Designing a minibinder against a Bacteroidota transposase IS200-like domain-containing protein

Target sequence: MKDYRQNMEAQKFYHVFNRGINSEQIFKCESNYFFFMRRCKEILPESMHVFAYCLMPTHFHLLVKIKENTKPAESFRRLFTSYSKAINNQERRHGGLFEKPFRRLHVDSESYLRQVVLYIHRNPIHHGIKKKPEDWEFSSFSDILNNKPAFENIFDTVDWFENRDNFFYCHKQEIMHYHDIDIE

Starting binder: MNLFGIYDKSEEQKERIYKEFAKIEEKYLKINKKKVDGDTLDEDDKEFLKFHAEMLEILAELLQ

A model of the two together, with the target as the first chain:
């Protein structure tokens, strides 16, 4: 049985996931995506490098590498608390917004890293809300396509696919490898 | 392929965004009236004022 609550160790990559309680939407309107990303950009770089992301209505995915001498789990708790307070205020609700604990899995090979990037960027297709990864604004695929990275290391993932042309080629393929990723 | 800048968003999306910011501004005005009237702001009010300031910065970036 996989341990989704792994201790996040320095210099290692993790696939990170969380979702709303009872599968509720964590992004209630478009400005919520912008606000969440602003929170991510302020908090997460304290403890990690972000390589890929996708924000979905009910959940999110990240691929991160942990920095030395940091407390990444505390960074995520601060992120979730900060965002939940704002949404609770906006929606006049109380209580938790996110399931606990958030899920994270060590990504321990180059082949696995590429699979996670593809999975994250194609998550809107996997869930049937879009037909192509370029149709979803709230992912690092859009950042790469438009040359506007939300995080410094997002472009590093292009090199993992050799070059930009091969990166886009791989993202256009229907990938059976989705059956091998089970963090959701 | 999307081109950059303010033109990347559809008119329908822009309208949704403006309506969202209008609701945020409406709540800000209510809280600001409490402040002007000398009432004590509670923790929810203070948290909303931080949120509002950030949302104004986000809106300014979107409009550039």
């Amino acid at each position: 049985m996989k341990d989704y609550r792994q201790n996040m160790e320095a210099q290692k990559f993790y696939h990170v996931f969380n979702r709303g309680i009872n599968s509720e939407q964590i992004f209630k309107c478009e400005s919520n995506y912008f606000f969440f990303m602003r929170r991510c950009k302020e908090i997460l770089p304290e403890s990690m490098h972000v390589f890929a992301y996708c924000l979905m209505p009910t959940h999110f995915h990240l691929l991160v590498k942990i920095k030395e001498n940091t407390k990444p789990a505390e960074s995520f708790r601060r992120l979730f608390t900060s965002y939940s307070k704002a949404i609770n205020n906006q929606e006049r609700r109380h209580g938790g917004l996110f399931e606990k604990p958030f899920r994270r899995l060590h990504v321990d090979s180059e082949s696995y890293l590429r699979q996670v990037v593809l999975y994250i960027h194609r998550n809107p297709i996997h869930h049937g809300i879009k037909k192509k990864p370029e149709d979803w604004e709230f992912s690092s695929f859009s950042d790469i396509l438009n040359n506007k990275p939300a995080f410094e290391n997002i472009f590093d993932t292009v090199d993992w696919f050799e070059n930009r042309d091969n990166f886009f080629y791989c993202h256009k393929q229907e990938i059976m490898h989705y059956h091998d990723i089970d963090i959701e | 392929m999307n081109l950059f800048g303010i033109y990347d968003k559809s008119e329908e999306q822009k309208e949704r965004i403006y309506k969202e910011f209008a609701k945020i501004e409406e709540k800000y005005l209510k809280i600001n009236k409490k402040k002007v009237d000398g009432d004590t702001l509670d923790e929810d009010d203070k948290e909303f004022l931080k949120f509002h300031a950030e949302m104004l910065e986000i809106l300014a970036e979107l409009l550039q």

All structures and outcomes here are computed predictions, untested by experiment.

Is binding preserved with Glu20→Asp and Glu61→Ile, when the binder's Glu20 touches the target's Cys29, Glu30 and Ser31, and its Glu61 pairs with Arg38? No, predicted binding falls sharply. Asp20 keeps Cys29 and Ser31 but loses Glu30, while Ile61 only grazes Arg38. The lost salt bridge may matter, though neither swap is isolated. The starting binder remains the parent sequence.

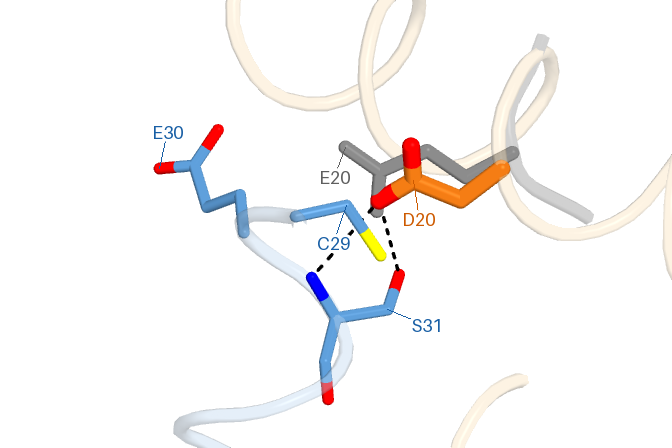
Glu20→Asp beside the target's Cys29, Glu30 and Ser31, with the old side chain gray, the new orange and target residues blue. The close-ups each come from a single predicted structure, whose polar contacts are dashed; some don't hold up in repeat predictions, and the text doesn't count them.

What do Asp8→Glu, Phe51→Gln and Ile58→Leu do to binding? Asp8 brushes the target's Lys148, Phe51 rests on Phe35 and Ala86, and Ile58 meets Phe34, Phe35 and Arg38. The swaps greatly weaken predicted binding, leaving no reliable placement. Polar glutamine may suit that greasy surface poorly. The parent sequence stays.

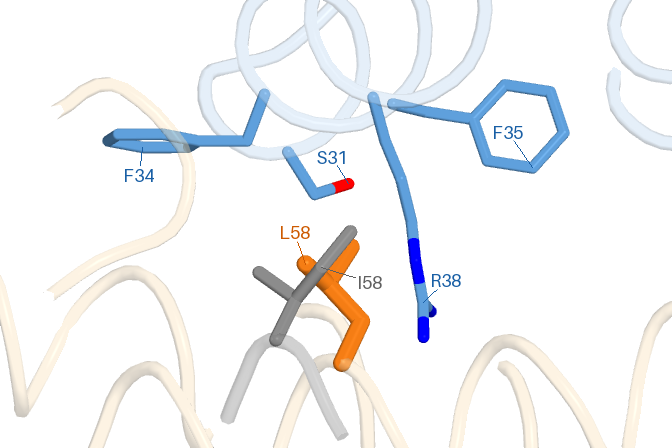
Ile58→Leu near the target's Ser31, Phe34, Phe35 and Arg38.

How does a design with Asn2→Tyr, Ile17→Leu and Phe48→Tyr fare? Asn2 has no steady partner, Ile17 touches the target's Phe34, and Phe48 its Asn89. This design fares better in the model and becomes the parent sequence. Tyr2 lies against Lys148 and Pro149 and hydrogen-bonds to Lys148 and, through its backbone, to Lys41 and Pro149. Leu17 adds Glu30 and Ser31, while Tyr48 keeps Asn89. Anchoring the opening loop plausibly helps, but the swaps share the credit.

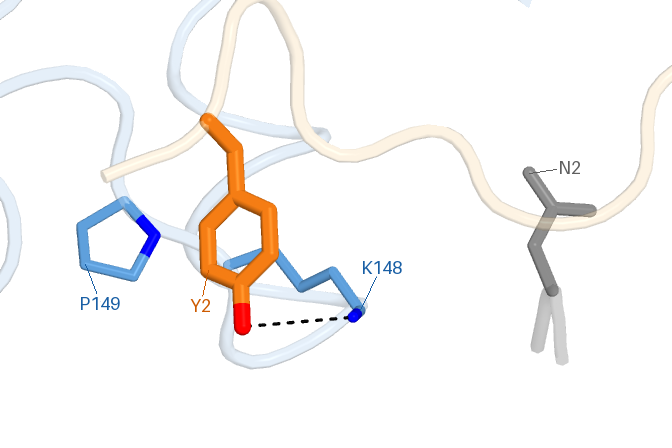
Asn2→Tyr by the target's Lys148 and Pro149, with the old binder overlaid on the new pose.

Would I regret ordering Glu57→Leu with Ile58→Val, replacing a salt bridge to the target's Arg38 and contacts with Phe34, Phe35 and Arg38? Probably; predicted binding gets worse, so neither is kept. Leu57 touches Arg38 without complementing its charge, and the smaller Val58 reaches only Phe34. The second helix seems to lose some grip.

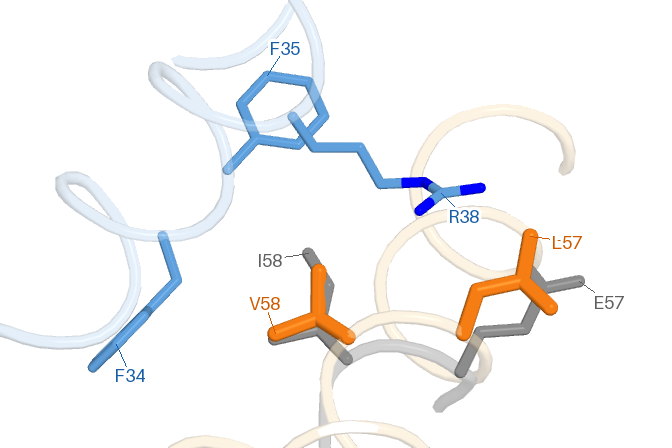
Ile58→Val and Glu57→Leu facing the target's Phe34, Phe35 and Arg38.

Are Leu17→Gln and Asp44→His harmful or helpful, given that Leu17 touches the target's Glu30, Ser31 and Phe34, and Asp44's backbone hydrogen-bonds to Asn89? Very harmful, the model suggests, and both are dropped. No dependable pose emerges. Placing a polar amide against Phe34's ring is one plausible cause.

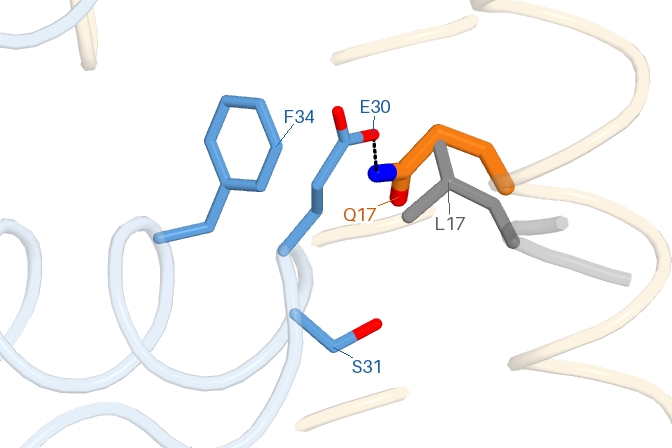
Leu17→Gln beside the target's Glu30, Ser31 and Phe34.

Does binding survive Met55→Leu and Glu61→Arg, where Met55 touches the target's Phe35 and Glu61 pairs with Arg38? Predicted binding is greatly reduced, and the parent sequence stands. Leu55 keeps Phe35 and adds Ser31, but Arg61 finds no steady partner. Replacing an acid with a positive charge near Arg38 is the likelier culprit.

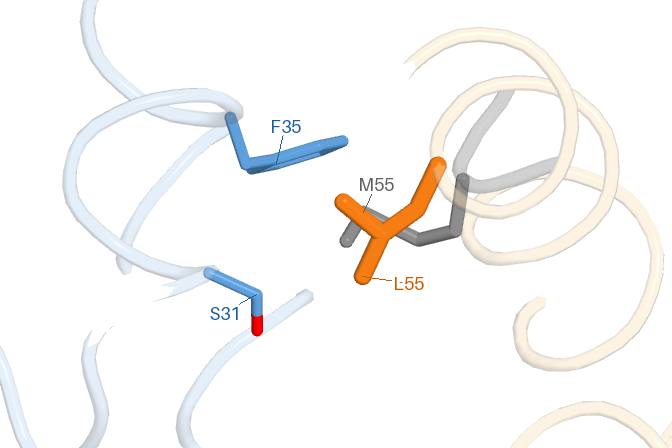
Met55→Leu near the target's Ser31 and Phe35.

What happens with Tyr2→Lys, Gln13→Leu and Arg16→Lys? Tyr2 holds the target's Lys41, Lys148 and Pro149, Gln13 hydrogen-bonds to Glu30 and Glu137, and Arg16 pairs with Glu30. Predicted binding weakens drastically, with no trustworthy pose, and the swaps are discarded. Lys2 would bring positive charge toward lysines, and leucine cannot supply Gln13's side-chain hydrogen bonds; either could contribute.

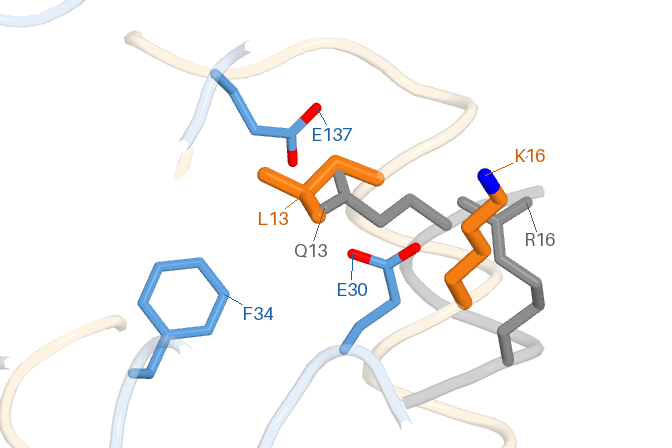
Gln13→Leu and Arg16→Lys with the target's Glu30, Phe34 and Glu137.

How do Glu54→Met and Ile58→Met compare with the parent sequence? Glu54 touches the target's Phe35 and pairs with Arg38 and Arg39, while Ile58 meets Phe34, Phe35 and Arg38. The design fares worse in the prediction and is set aside. Met54 keeps only Phe35, whereas Met58 retains its contacts and adds Ser31. Losing the arginines without any replacement contact may explain the decline.

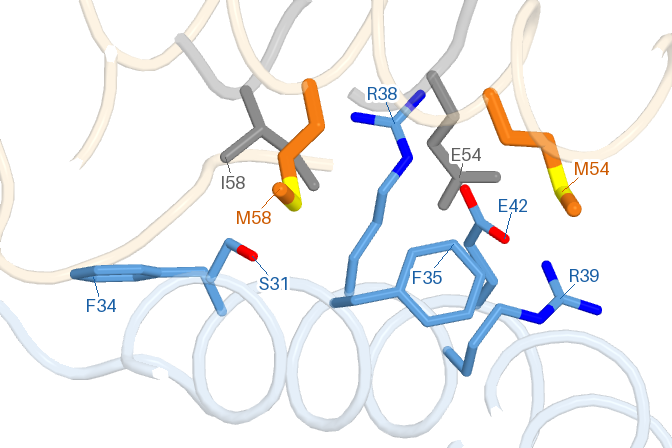
Ile58→Met and Glu54→Met among the target's Ser31, Phe34, Phe35, Arg38, Arg39 and Glu42.

Would I regret Leu17→Met and Glu61→Leu, with Leu17 currently against the target's Glu30, Ser31 and Phe34, and Glu61 paired with Arg38? Probably; modelled binding declines, and the parent sequence stays. Met17 loses Glu30, and Leu61 has no lasting contact. Every replacement of Glu61 so far accompanies a loss, hinting that its charge matters in this pose.

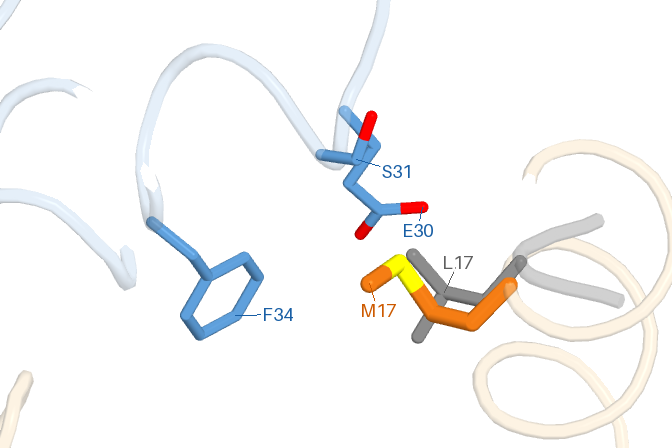
Leu17→Met beside the target's Glu30, Ser31 and Phe34.

Do Glu20→Thr, Glu54→Arg and Ile58→Val harm or help? Glu20 hydrogen-bonds to the target's Glu30 and Ser31, Glu54 pairs with Arg38 and Arg39, and Ile58 meets Phe34, Phe35 and Arg38. They are predicted to harm binding badly, and none is kept. The binder has no convincing placement, perhaps because Arg54 faces arginines and Thr20 lacks an acidic group for the backbone bonds.

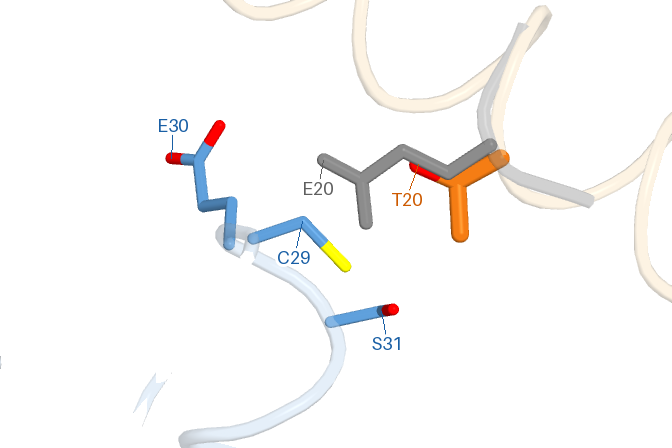
Glu20→Thr by the target's Cys29, Glu30 and Ser31, with the variant overlaid on the earlier design's pose.

Is binding preserved with Arg16→Gln and Glu57→Asp, at residues that form salt bridges with the target's Glu30 and Arg38, respectively? No, it drops steeply in the model, so the parent sequence holds. Asp57 still pairs with Arg38, but Gln16 loses steady contact, and the binder's Leu3 leaves Phe34 and Arg38. The missing arginine seems the stronger suspect.

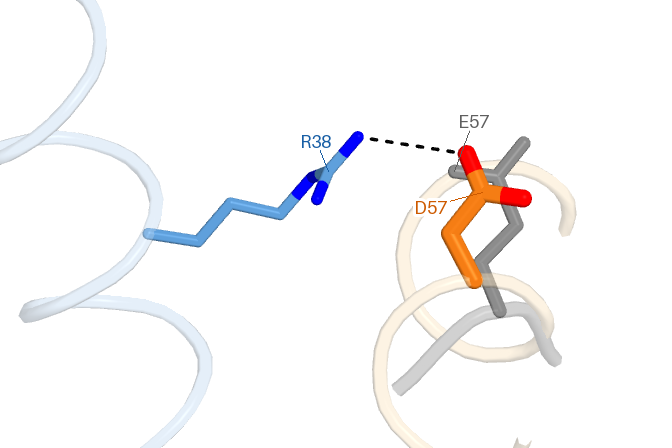
Glu57→Asp facing the target's Arg38.

What do Lys9→Pro and Lys27→Arg do, where Lys9 touches the target's Phe34 and Lys27 hydrogen-bonds to Asn89? They strengthen predicted binding, giving a new parent sequence. Pro9 has no steady contact, and Arg27 keeps the Asn89 bonds while approaching the like-charged Arg92. These contacts don't explain the gain; proline might stiffen the loop before the first helix.

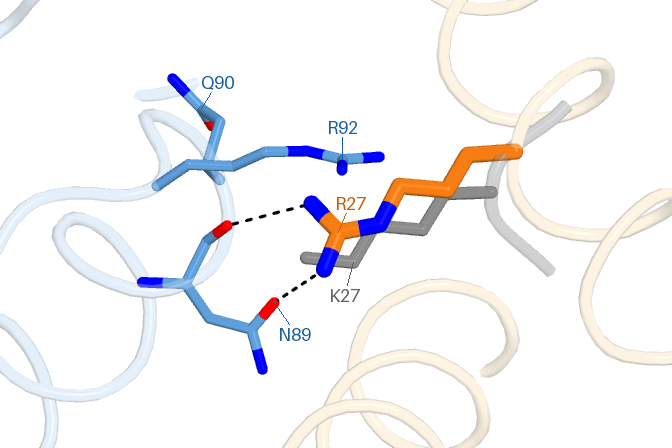
Lys27→Arg near the target's Asn89, Gln90 and Arg92.

How does Glu54→Ile with Ile58→Val fare? Glu54 now touches the target's Phe35 and pairs with Arg39, and Ile58 meets Phe34, Phe35 and Arg38. The design fares about equally in the model and is not adopted. Ile54 leans against Phe35, Arg38 and Arg39, while Val58 loses Phe35. Broader nonpolar contact may offset the lost salt bridge, something Met54 did not provide.

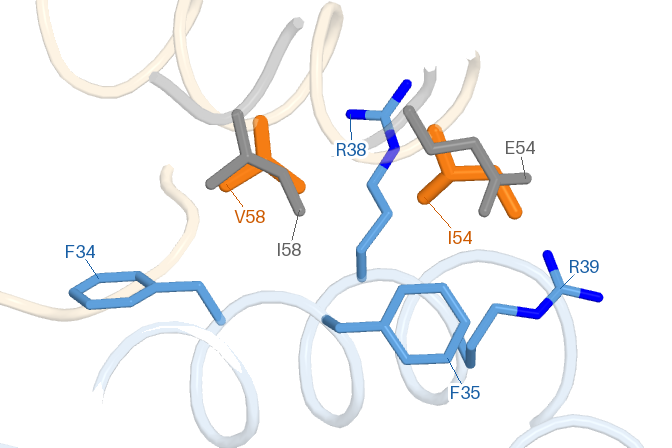
Glu54→Ile and Ile58→Val against the target's Phe34, Phe35, Arg38 and Arg39.

Would I regret ordering Glu25→Asp, Glu47→Asp and Leu59→Phe, when only Glu47 steadily touches the target, pairing with Lys85? Not really; predicted binding is about unchanged, and the parent sequence stays. Asp47 keeps the salt bridge, while Asp25 and Phe59 remain off the interface, which probably explains the tolerance.

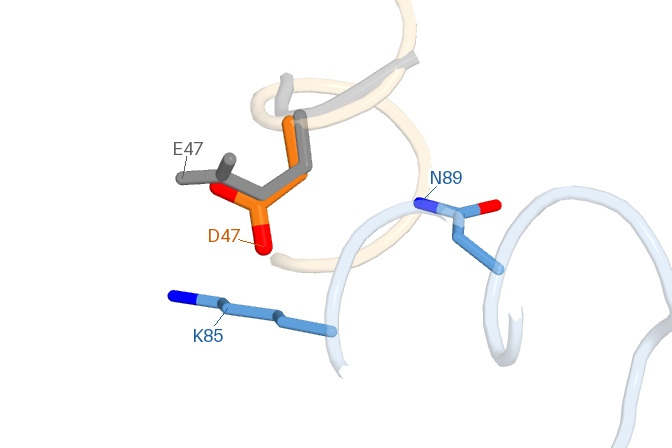
Glu47→Asp near the target's Lys85 and Asn89.

Are Glu20→Asp and Arg27→Ile harmful or helpful? Glu20 touches the target's Cys29 and hydrogen-bonds to Glu30 and Ser31, while Arg27 bonds to Asn89 near Arg92. Helpful, according to the prediction, and both are kept. The pose shifts: Asp20 retains the backbone bonds to Glu30 and Ser31, Ile27 rests against Asn89 and Gln90, and Tyr2 gains Met37 and Asp143. Relieving repulsion with Arg92 may contribute. Glu20→Asp earlier accompanied a large loss, so its companion swap or the surrounding sequence probably matters.

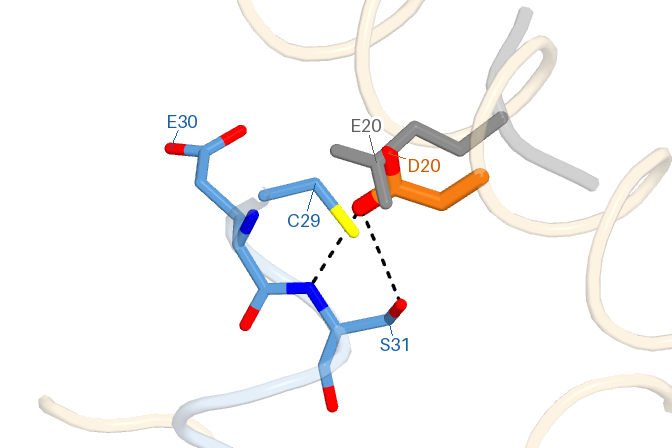
Glu20→Asp beside the target's Cys29, Glu30 and Ser31.

That design is the best overall, with a confidently modelled interface and far better predicted binding than the start. It carries Asn2→Tyr, Lys9→Pro, Ile17→Leu, Glu20→Asp, Lys27→Ile and Phe48→Tyr.

Final binder: MYLFGIYDPSEEQKERLYKDFAKIEEIYLKINKKKVDGDTLDEDDKEYLKFHAEMLEILAELLQ

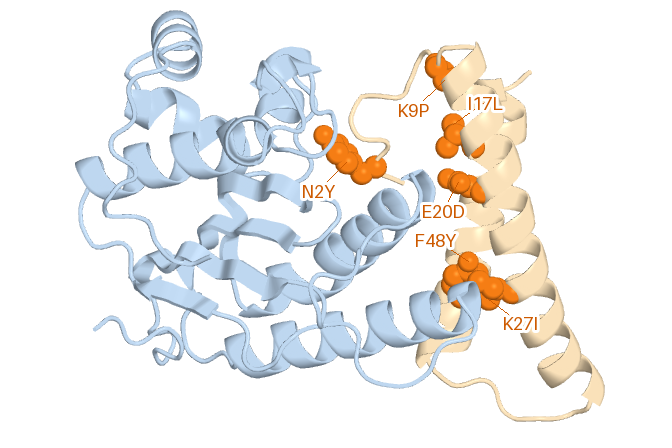
The final complex, with the target pale blue, the binder pale orange and side chains differing from the start as orange spheres.

What does this target want from a binder? The predictions favor nonpolar cover for its Phe34 and Phe35, supplied by the binder's Leu3, Phe4, Ile6, Leu17, Tyr48, Phe51 and Met55. They also favor an aromatic residue able to hydrogen-bond at binder position 2, near the target's Asp143 and Lys148, and isoleucine at 27, against Asn89 and Gln90.

Around these, the favored pairings put the binder's Gln13 with the target's Glu137, Arg16 with Glu30, and an acid at 20 against the backbone of Glu30 and Ser31. Binder acids at 42 and 44 meet Lys85, and those at 47 and 54 meet the Arg38–Arg39 patch, although 54 can also accommodate isoleucine. Glu57, Ile58 and Glu61 serve the earlier pose but lack steady contacts in the final one.

With the caution that swaps always came in groups, the predictions argue against glutamine at binder positions 17 or 51, replacing Arg16, and positive charges facing the target's Arg38, Arg39 or Lys148.